Scientist: The target is a HEAT repeat domain-containing protein from Thiomonas.

Target sequence: MGERSAFQYCTWCFAEIPLDAQVCPDCGTNLDDYARHTPYPDRLIHALHHPLSETRMGAIIALGKQADPHTIGALADCALEHDGDVIEGLEILHSLAEMPAGDPLLKAALQRLAEQHPAHAVRTREQSLLQTHRQTDRAD

Starting binder sequence: SESEKKLDRLEEAIRKIYEILAELGLRYEIIEMEFGEDEDGNEIIESVLFRVMDKSGKTLFYLIVDNNGNVEVIPAQ

In silico complex, binder last:
């Protein structure tokens, strides 16, 4: 049974804090100031380290929709940091597939995941994506 | 392969569920994954169990999603 106490996570240090907290008692972060003054893409990258898989998944999907190649490394790191979550790994590959074809950071990230991710499903999907990107490059 | 198609169906269902839950302002937690093997002995995901919660963390219901595209809703009580 997974009923949770009435709390939220600090957006910076991820400590469990009261739902009505405006300032994190653990790290001192003002939650409203963080949301207002930290650019959305940086907040998404930071959220890749969130303890809750649901929050990480939201960031993963949003980053894939933005398709900014500067986030490729952060997505690959997330997949390896949470490598027991096979579904998260597959979603990260989905988001990486939205990145511009031919980007050298993308190829390196896909190769790293193919070599290091413990889940067969993730490694197999990565190899398929590498094959697709090579074909796209040749068609250009 | 049939195993890749099953994983594709599961992943697509999960992505749709996630997007619907996010639109409704609901939280979720994957609390169990059931694994099996294909004909070659490779690990596949057979089903995923979600706990769905409101913003306060109260469990509203559970979802079981399998790799055949079936979704079962289980009331919390």
């Amino acid at each position: 049974m997974g009923e949770r106490s009435a709390f939220q996570y600090c957006t910076w240090c991820f400590a469990e804090i009261p739902l009505d907290a405006q300032v994190c008692p653990d790290c001192g972060t003002n939650l409203d100031d963080y949301a207002r003054h930290t650019p959305y893409p940086d907040r998404l990258i930071h959220a890749l380290h969130h303890p809750l898989s649901e929050t990480r998944m939201g960031a993963i999907i949003a980053l894939g929709k933005q398709a900014d190649p500067h986030t490729i490394g952060a997505l690959a790191d997330c997949a390896l940091e949470h490598d027991g979550d096979v579904i998260e790994g597959l979603e990260i590959l989905h988001s990486l597939a939205e990145m511009p074809a031919g980007d050298p950071l993308l190829k390196a990230a896909l190769q790293r995941l193919a070599e290091q991710h413990p889940a067969h499903a993730v490694r197999t999907r990565e190899q398929s994506l590498l094959q697709t990107h090579r074909q796209t490059d040749r068609a250009d | 392969s049939e195993s890749e198609k099953k994983l594709d169906r599961l992943e697509e269902a999960i992505r749709k569920i996630y997007e619907i839950l996010a639109e409704l302002g609901l939280r979720y937690e994957i609390i169990e994954m059931e694994f099996g093997e294909d004909e070659d002995g490779n690990e596949i995901i057979e089903s995923v169990l979600f706990r769905v919660m409101d913003k306060s963390g109260k469990t509203l219901f559970y979802l079981i999603v399998d790799n055949n595209g079936n979704v079962e809703v289980i009331p919390a009580q």

All structures and binding effects here are computed predictions, not laboratory measurements.

The first mutant of the binder is p.Arg15Lys + p.Val48Asn. Arg15, in helix 1, touches target Ile61 and forms a salt bridge with target Glu91, while Val48, in strand 2, rests against target Ile87. What happens?

Colleague: Predicted affinity falls sharply, and the binder cannot be placed reliably. Lysine may pair less well with the glutamate, or asparagine may be too polar beside the isoleucine. The starting binder remains the parent sequence.

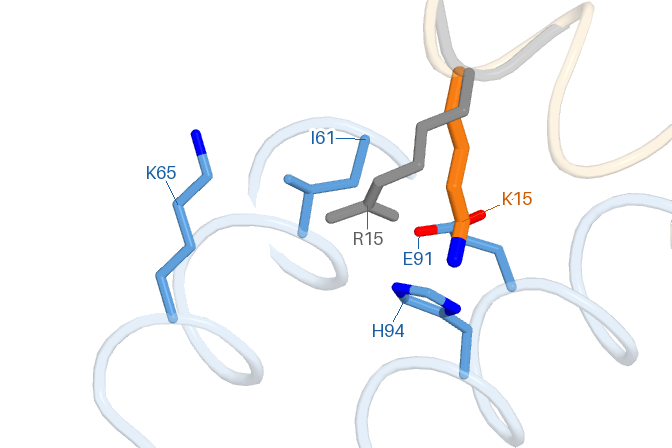
The p.Arg15Lys edit overlaid on the parent pose, with the old side chain gray, the new one orange, and target Ile61, Lys65, Glu91 and His94 blue. These views use one predicted model apiece and draw its polar contacts as dashes; a bond that most other predictions lack is treated as absent in the text.

Scientist: Binder Met33, in strand 1, lies against target Asp85 and Ile87. What does p.Met33Asp do?

Colleague: Predicted binding is essentially unchanged, so the edit is not kept. Aspartate only grazes target Ile87, and binder Glu11 gains contact with target His94. The methionine's packing seems to contribute little.

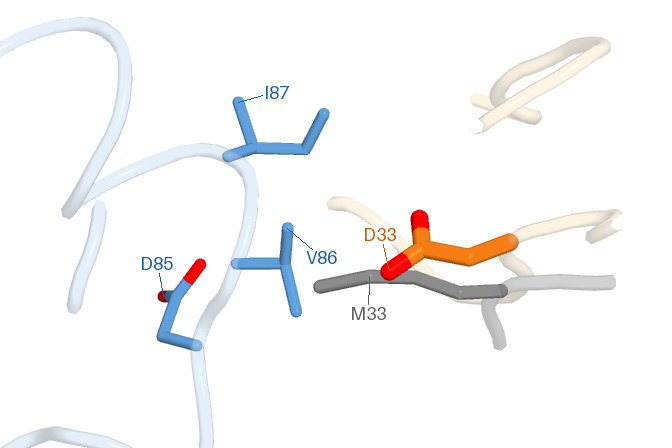
The p.Met33Asp edit beside target Asp85, Val86 and Ile87.

Scientist: In the same strand, Tyr28 touches target Glu54 and hydrogen-bonds to it through the backbone. How about p.Tyr28Pro?

Colleague: It is predicted to stabilize the complex and becomes the parent sequence. Proline keeps the contact without the hydrogen bond. Binder Tyr18 trades target Gly58 for Glu54, and binder Glu19 reaches target Ile61. Removing the bulky ring may let the helix settle better.

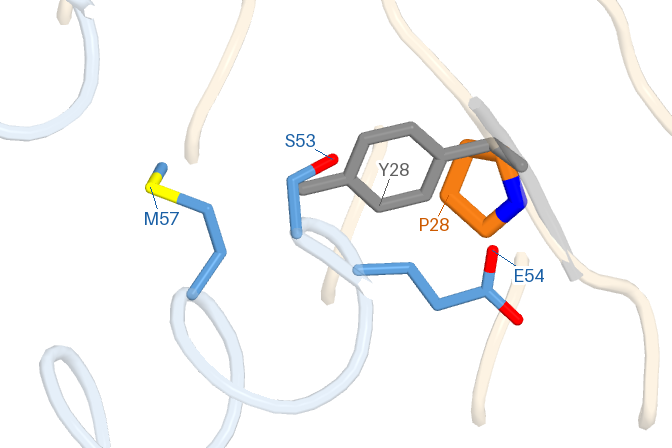
The p.Tyr28Pro edit with target Ser53, Glu54 and Met57.

Scientist: And if that proline against target Glu54 is replaced, in p.Pro28Trp?

Colleague: That is expected to reduce affinity, so proline stays. Tryptophan restores the backbone hydrogen bond and also touches target Met57, but binder Glu19 loses target Ile61 and its salt bridge to target Lys65. A large ring here apparently gains local contacts at the helix's expense.

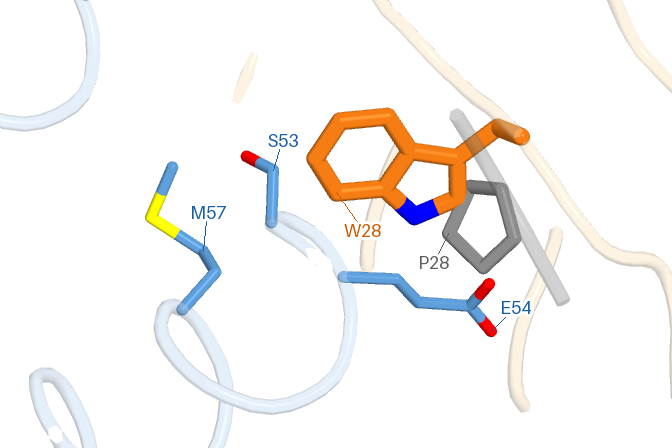
The p.Pro28Trp edit with target Ser53, Glu54 and Met57.

Scientist: Binder Glu43, in strand 2, only brushes target His120. What comes of p.Glu43Arg?

Colleague: It is predicted to destabilize the complex severely and is dropped. No dependable binding arrangement emerges. So faint a contact does not explain this, though arginine's length or positive charge might disturb the binder's fold or its approach.

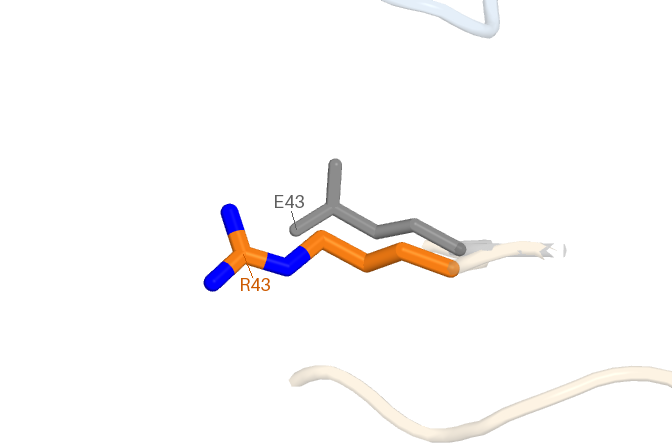
The p.Glu43Arg edit overlaid on the parent pose, with no target residue near enough to draw.

Scientist: Take p.Glu11Tyr + p.Ile14Met, in helix 1. On the target, binder Glu11 touches Leu90, forms a salt bridge with Arg125 and hydrogen-bonds to the backbone of Glu91, close to that residue's negative charge. Binder Ile14 sits against target Ile87.

Colleague: Predicted binding is greatly reduced, and neither edit is kept. The binder's placement becomes uncertain. Tyrosine may crowd the target helix, or flexible methionine may fit less snugly than isoleucine; the two effects cannot be separated.

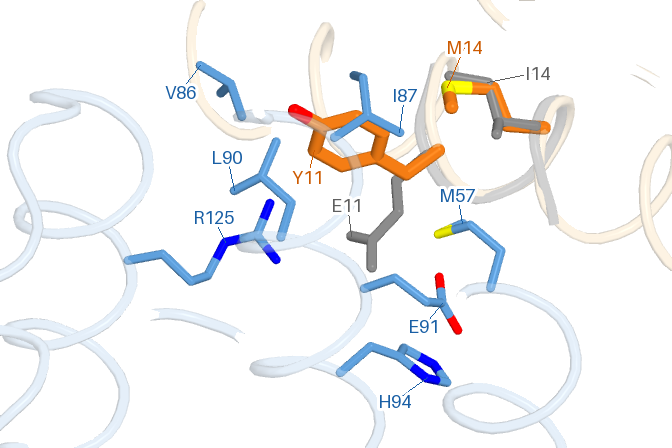
The p.Glu11Tyr + p.Ile14Met edits overlaid on the parent pose, near target Ile87, Leu90, Glu91 and Arg125.

Scientist: Binder Met33 now rests on target Ile87. How does p.Met33Val fare?

Colleague: Predicted affinity rises substantially, making this the parent sequence. Valine lies against target Val86 instead. Side chains that branch close to the backbone favor strands, so it may steady strand 1 while offering a compact nonpolar contact, which aspartate cannot do.

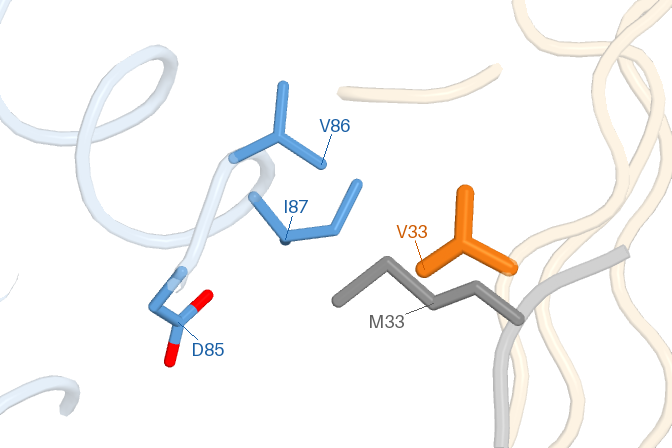
The p.Met33Val edit beside target Asp85, Val86 and Ile87.

Scientist: What about p.Glu4Asp + p.Pro28Ile? Glu4, in helix 1, skims target Arg125 and Ser128, and binder Pro28 touches target Glu54.

Colleague: Predicted affinity hardly moves, and the parent sequence stands. Aspartate remains just as peripheral. Isoleucine makes a backbone hydrogen bond to target Glu54, which binder Arg27 now also leans on, while binder Tyr18 loses target Ile61. These changes may offset each other.

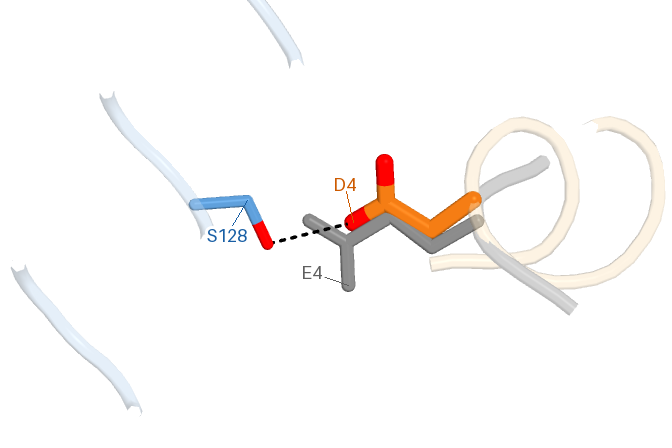
The p.Glu4Asp edit near target Ser128.

Scientist: Next is p.Glu11Leu + p.Gly57Asp. Binder Glu11 touches target Leu90 and pairs with target Arg125, while Gly57, in a binder loop, has no lasting contact.

Colleague: The pair is predicted to strengthen binding, and both edits enter the parent sequence. Leucine gives up the salt bridge but stays on target Leu90, and aspartate lightly touches target Arg4 and Ser5. Binder Arg27 gains packing against target Glu54, while binder Ile45 eases off target Val86. Leucine may suit its nonpolar neighbor and relieve repulsion from target Glu91, and aspartate may attract the arginine. Neither edit can be credited alone.

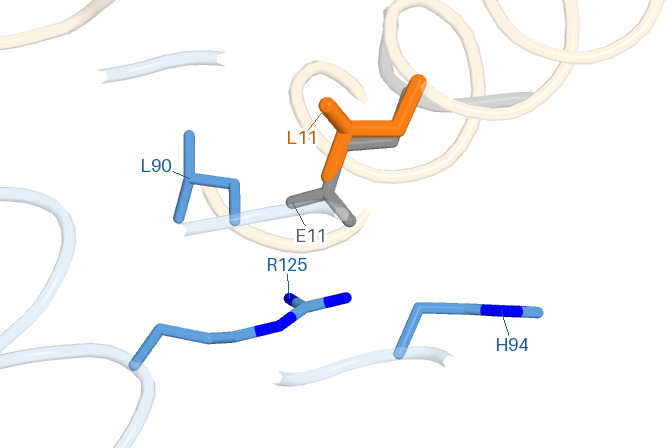
The p.Glu11Leu edit among target Leu90, His94 and Arg125.

Scientist: Binder Ile45, in strand 2, now just reaches target Val86, Ile87 and Leu90. What does p.Ile45Trp give?

Colleague: Predicted affinity falls, so isoleucine is retained. Tryptophan presses against all three, but binder Leu7 loses target Arg125 and binder Val48 loses target Ile87. The ring may act as a wedge, lifting other side chains away.

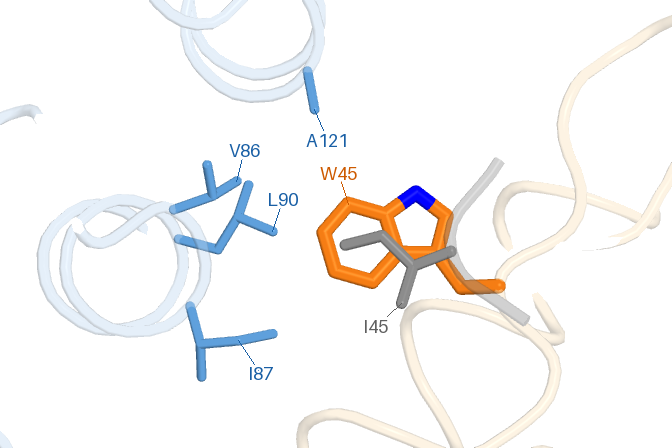
The p.Ile45Trp edit with target Val86, Ile87, Leu90 and Ala121.

Scientist: Binder Arg15 lies along target Ile61, Glu91 and His94, with a salt bridge to the glutamate and a hydrogen bond to the histidine. And p.Arg15Gln?

Colleague: It is predicted to weaken binding and is set aside. Glutamine keeps only target Ile61, though binder Leu11 picks up target Glu91. Being shorter and neutral, it probably cannot replace arginine's polar interactions.

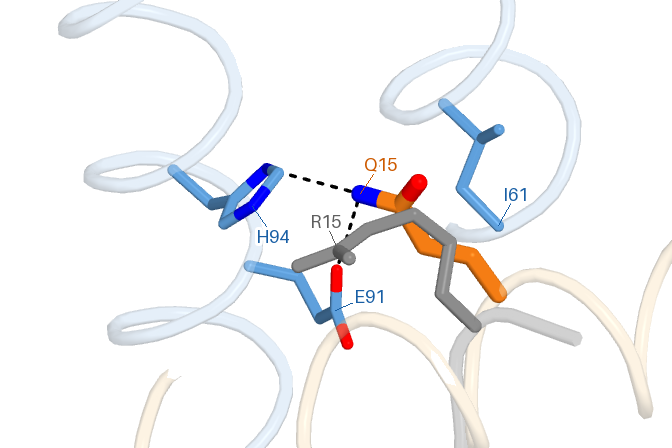
The p.Arg15Gln edit facing target Ile61, Glu91 and His94.

Scientist: Binder Glu43 makes glancing contact with target His120 and Ala121. What happens with p.Glu43Gln?

Colleague: Predicted binding is about the same, and glutamate stays. Glutamine makes the same faint contacts. The negative charge therefore looks dispensable, suggesting that the arginine result reflects added bulk or positive charge.

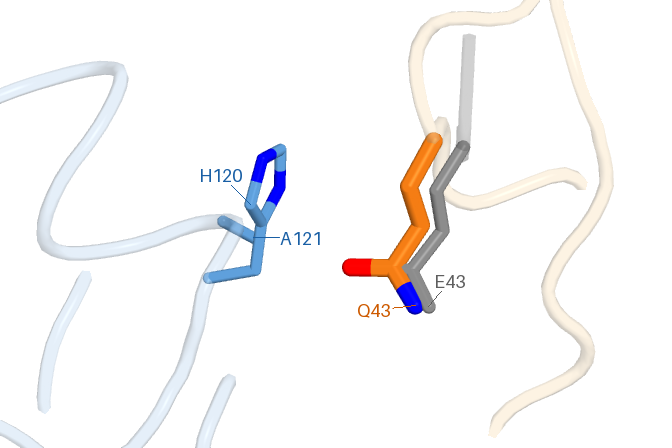
The p.Glu43Gln edit near target His120 and Ala121.

Scientist: Consider p.Arg27Leu + p.Val48Ala. Arg27, in strand 1, lies against target Glu54 in a salt bridge, and binder Val48 touches target Ile87.

Colleague: This mutant is expected to reduce affinity greatly and is discarded. Leucine touches target Tyr9 and Glu54 but cannot pair charges, and alanine has no stable contact. Binder Tyr18 loses target Ile61, while binder Lys58 gains a salt bridge to target Glu16. Losing the original charge pair, the nonpolar packing or both probably accounts for the drop.

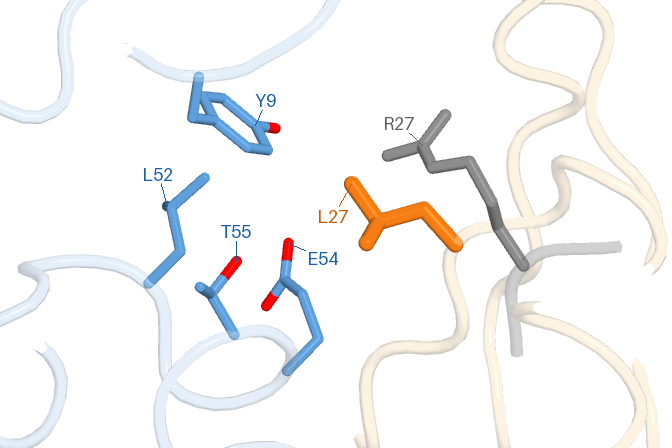
The p.Arg27Leu edit with target Tyr9, Leu52, Glu54 and Thr55.

Scientist: Binder Pro28 is now only in light contact with target Glu54. How does p.Pro28Gln compare?

Colleague: Predicted affinity is roughly level, so the parent sequence holds. Glutamine sits more closely against target Glu54, while binder Tyr18 loses that residue and binder Glu19 loses target Ile61. Proline's rigidity does not appear essential.

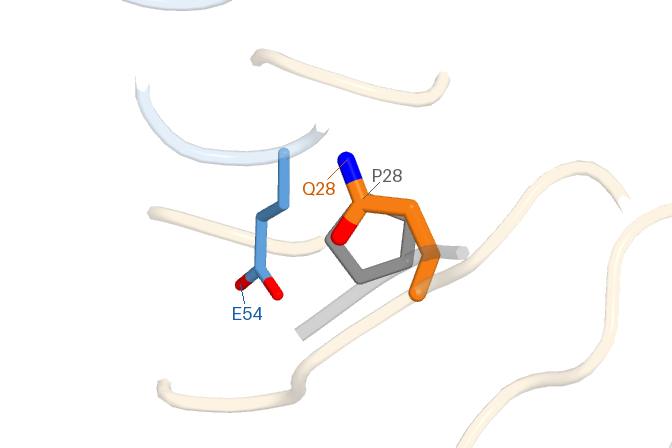
The p.Pro28Gln edit beside target Glu54.

Scientist: From that same light contact, what about restoring the starting residue with p.Pro28Tyr?

Colleague: Predicted binding is reduced, and proline remains. Tyrosine rests on target Glu54, the same two helix contacts disappear as with glutamine, and binder Arg15 also loses its hydrogen bond to target His94. Together with tryptophan, this suggests that large aromatic rings here unsettle the helix's contacts.

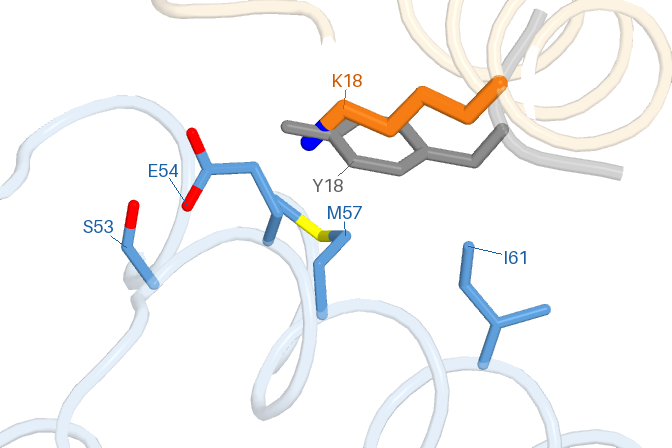
The p.Pro28Tyr edit is a separate mutant; shown here is p.Tyr18Lys.

Scientist: Binder Tyr18, in helix 1, spans target Glu54, Met57 and Ile61. What does p.Tyr18Lys do?

Colleague: Predicted affinity falls steeply, so tyrosine is kept. No trustworthy placement is found. Slender, charged lysine probably cannot cover this largely nonpolar patch as a broad ring does.

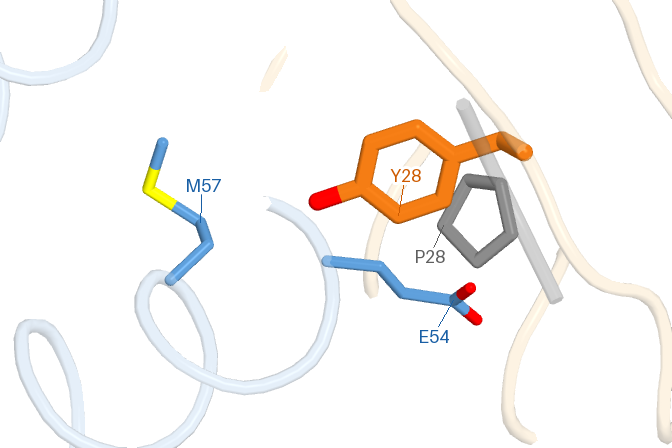
The p.Pro28Tyr edit beside target Glu54 and Met57.

Scientist: Binder Phe35, in strand 1, scarcely meets target Val86. And p.Phe35Tyr?

Colleague: Predicted binding is practically unchanged, and the edit is left out. Tyrosine makes the same marginal contact, and its hydroxyl seems to find no partner on the target.

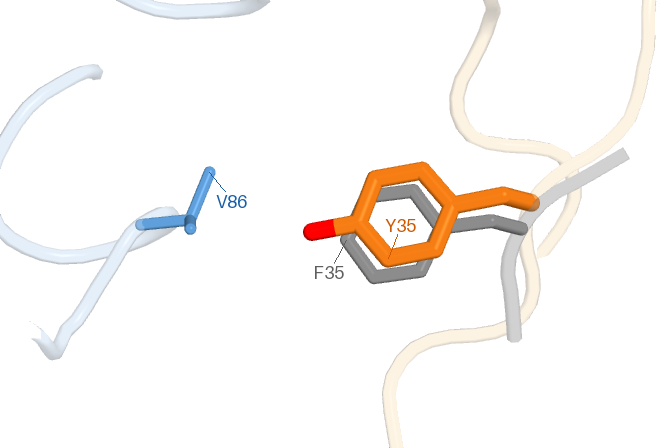
The p.Phe35Tyr edit near target Val86.

Scientist: Ser56, in a binder loop, has no persistent target contact. What follows from p.Ser56Asp?

Colleague: There is little change in predicted affinity, so serine stays. Aspartate just brushes target Arg4, probably too loosely for the opposite charges to matter.

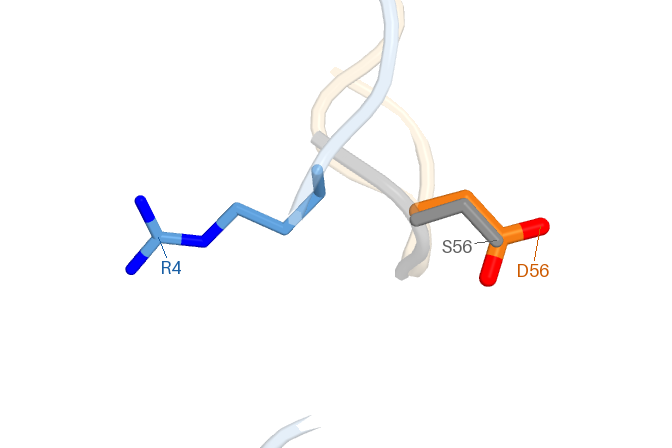
The p.Ser56Asp edit near target Arg4.

Scientist: Binder Asp8, in helix 1, forms a salt bridge with target Arg125. How about p.Asp8Ser?

Colleague: Predicted affinity holds about steady, and the parent sequence is retained. Serine hydrogen-bonds to the same arginine, so a neutral polar partner appears sufficient.

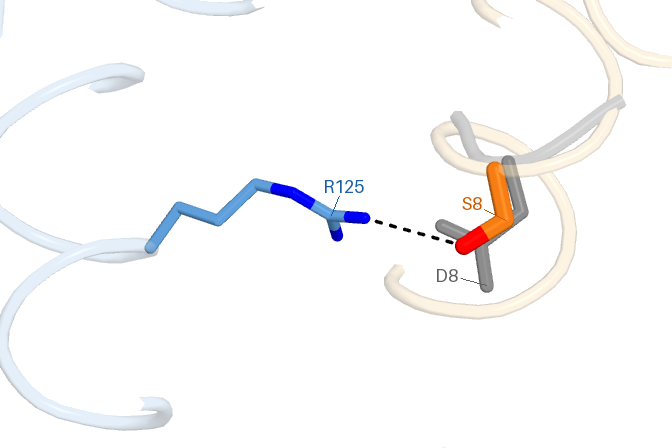
The p.Asp8Ser edit facing target Arg125.

Scientist: Which design comes out best overall?

Colleague: The binder carrying p.Glu11Leu + p.Tyr28Pro + p.Met33Val + p.Gly57Asp. Its predicted binding is much improved over the start, and its interface is modelled with confidence.

Final binder sequence: SESEKKLDRLLEAIRKIYEILAELGLRPEIIEVEFGEDEDGNEIIESVLFRVMDKSDKTLFYLIVDNNGNVEVIPAQ

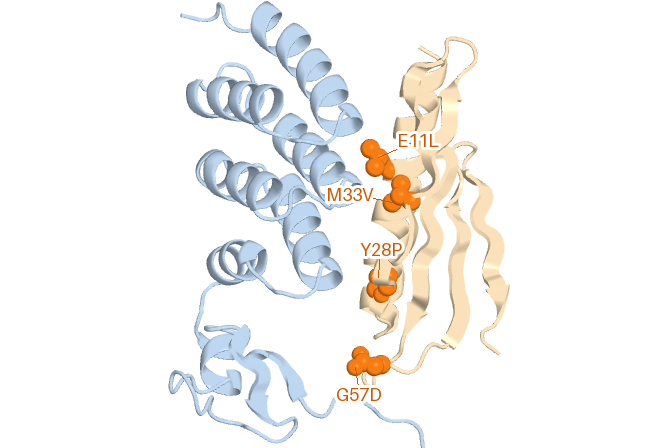
The whole final complex, with the target pale blue, the binder pale orange and the side chains that differ from the start as orange spheres.

Scientist: So what does this target want from a binder?

Colleague: The predictions favor nonpolar packing bordered by matched charges. On the binder's helix, that means an aromatic Tyr18 over target Met57 and Ile61, and a long, positive Arg15 reaching target Glu91 and His94. Binder Leu7 and Leu11 cover target Leu90, while binder Ile14, Ile30 and Val48 surround target Ile87. Salt bridges join binder Glu19 to target Lys65 and binder Arg27 to target Glu54, though no mutant isolates their worth.

Elsewhere on the binder, the predictions favor compact valine at 33 and a nonaromatic residue such as proline or glutamine at 28, and they tolerate the modest polar edits at 8, 35 and 56. They argue against large rings at 28 or 45, arginine at 43, lysine at 18 and glutamine at 15. Both mutants that replace binder Val48 also fare badly, although each carries another edit. Added bulk that gains one contact while displacing others tends to lower predicted affinity.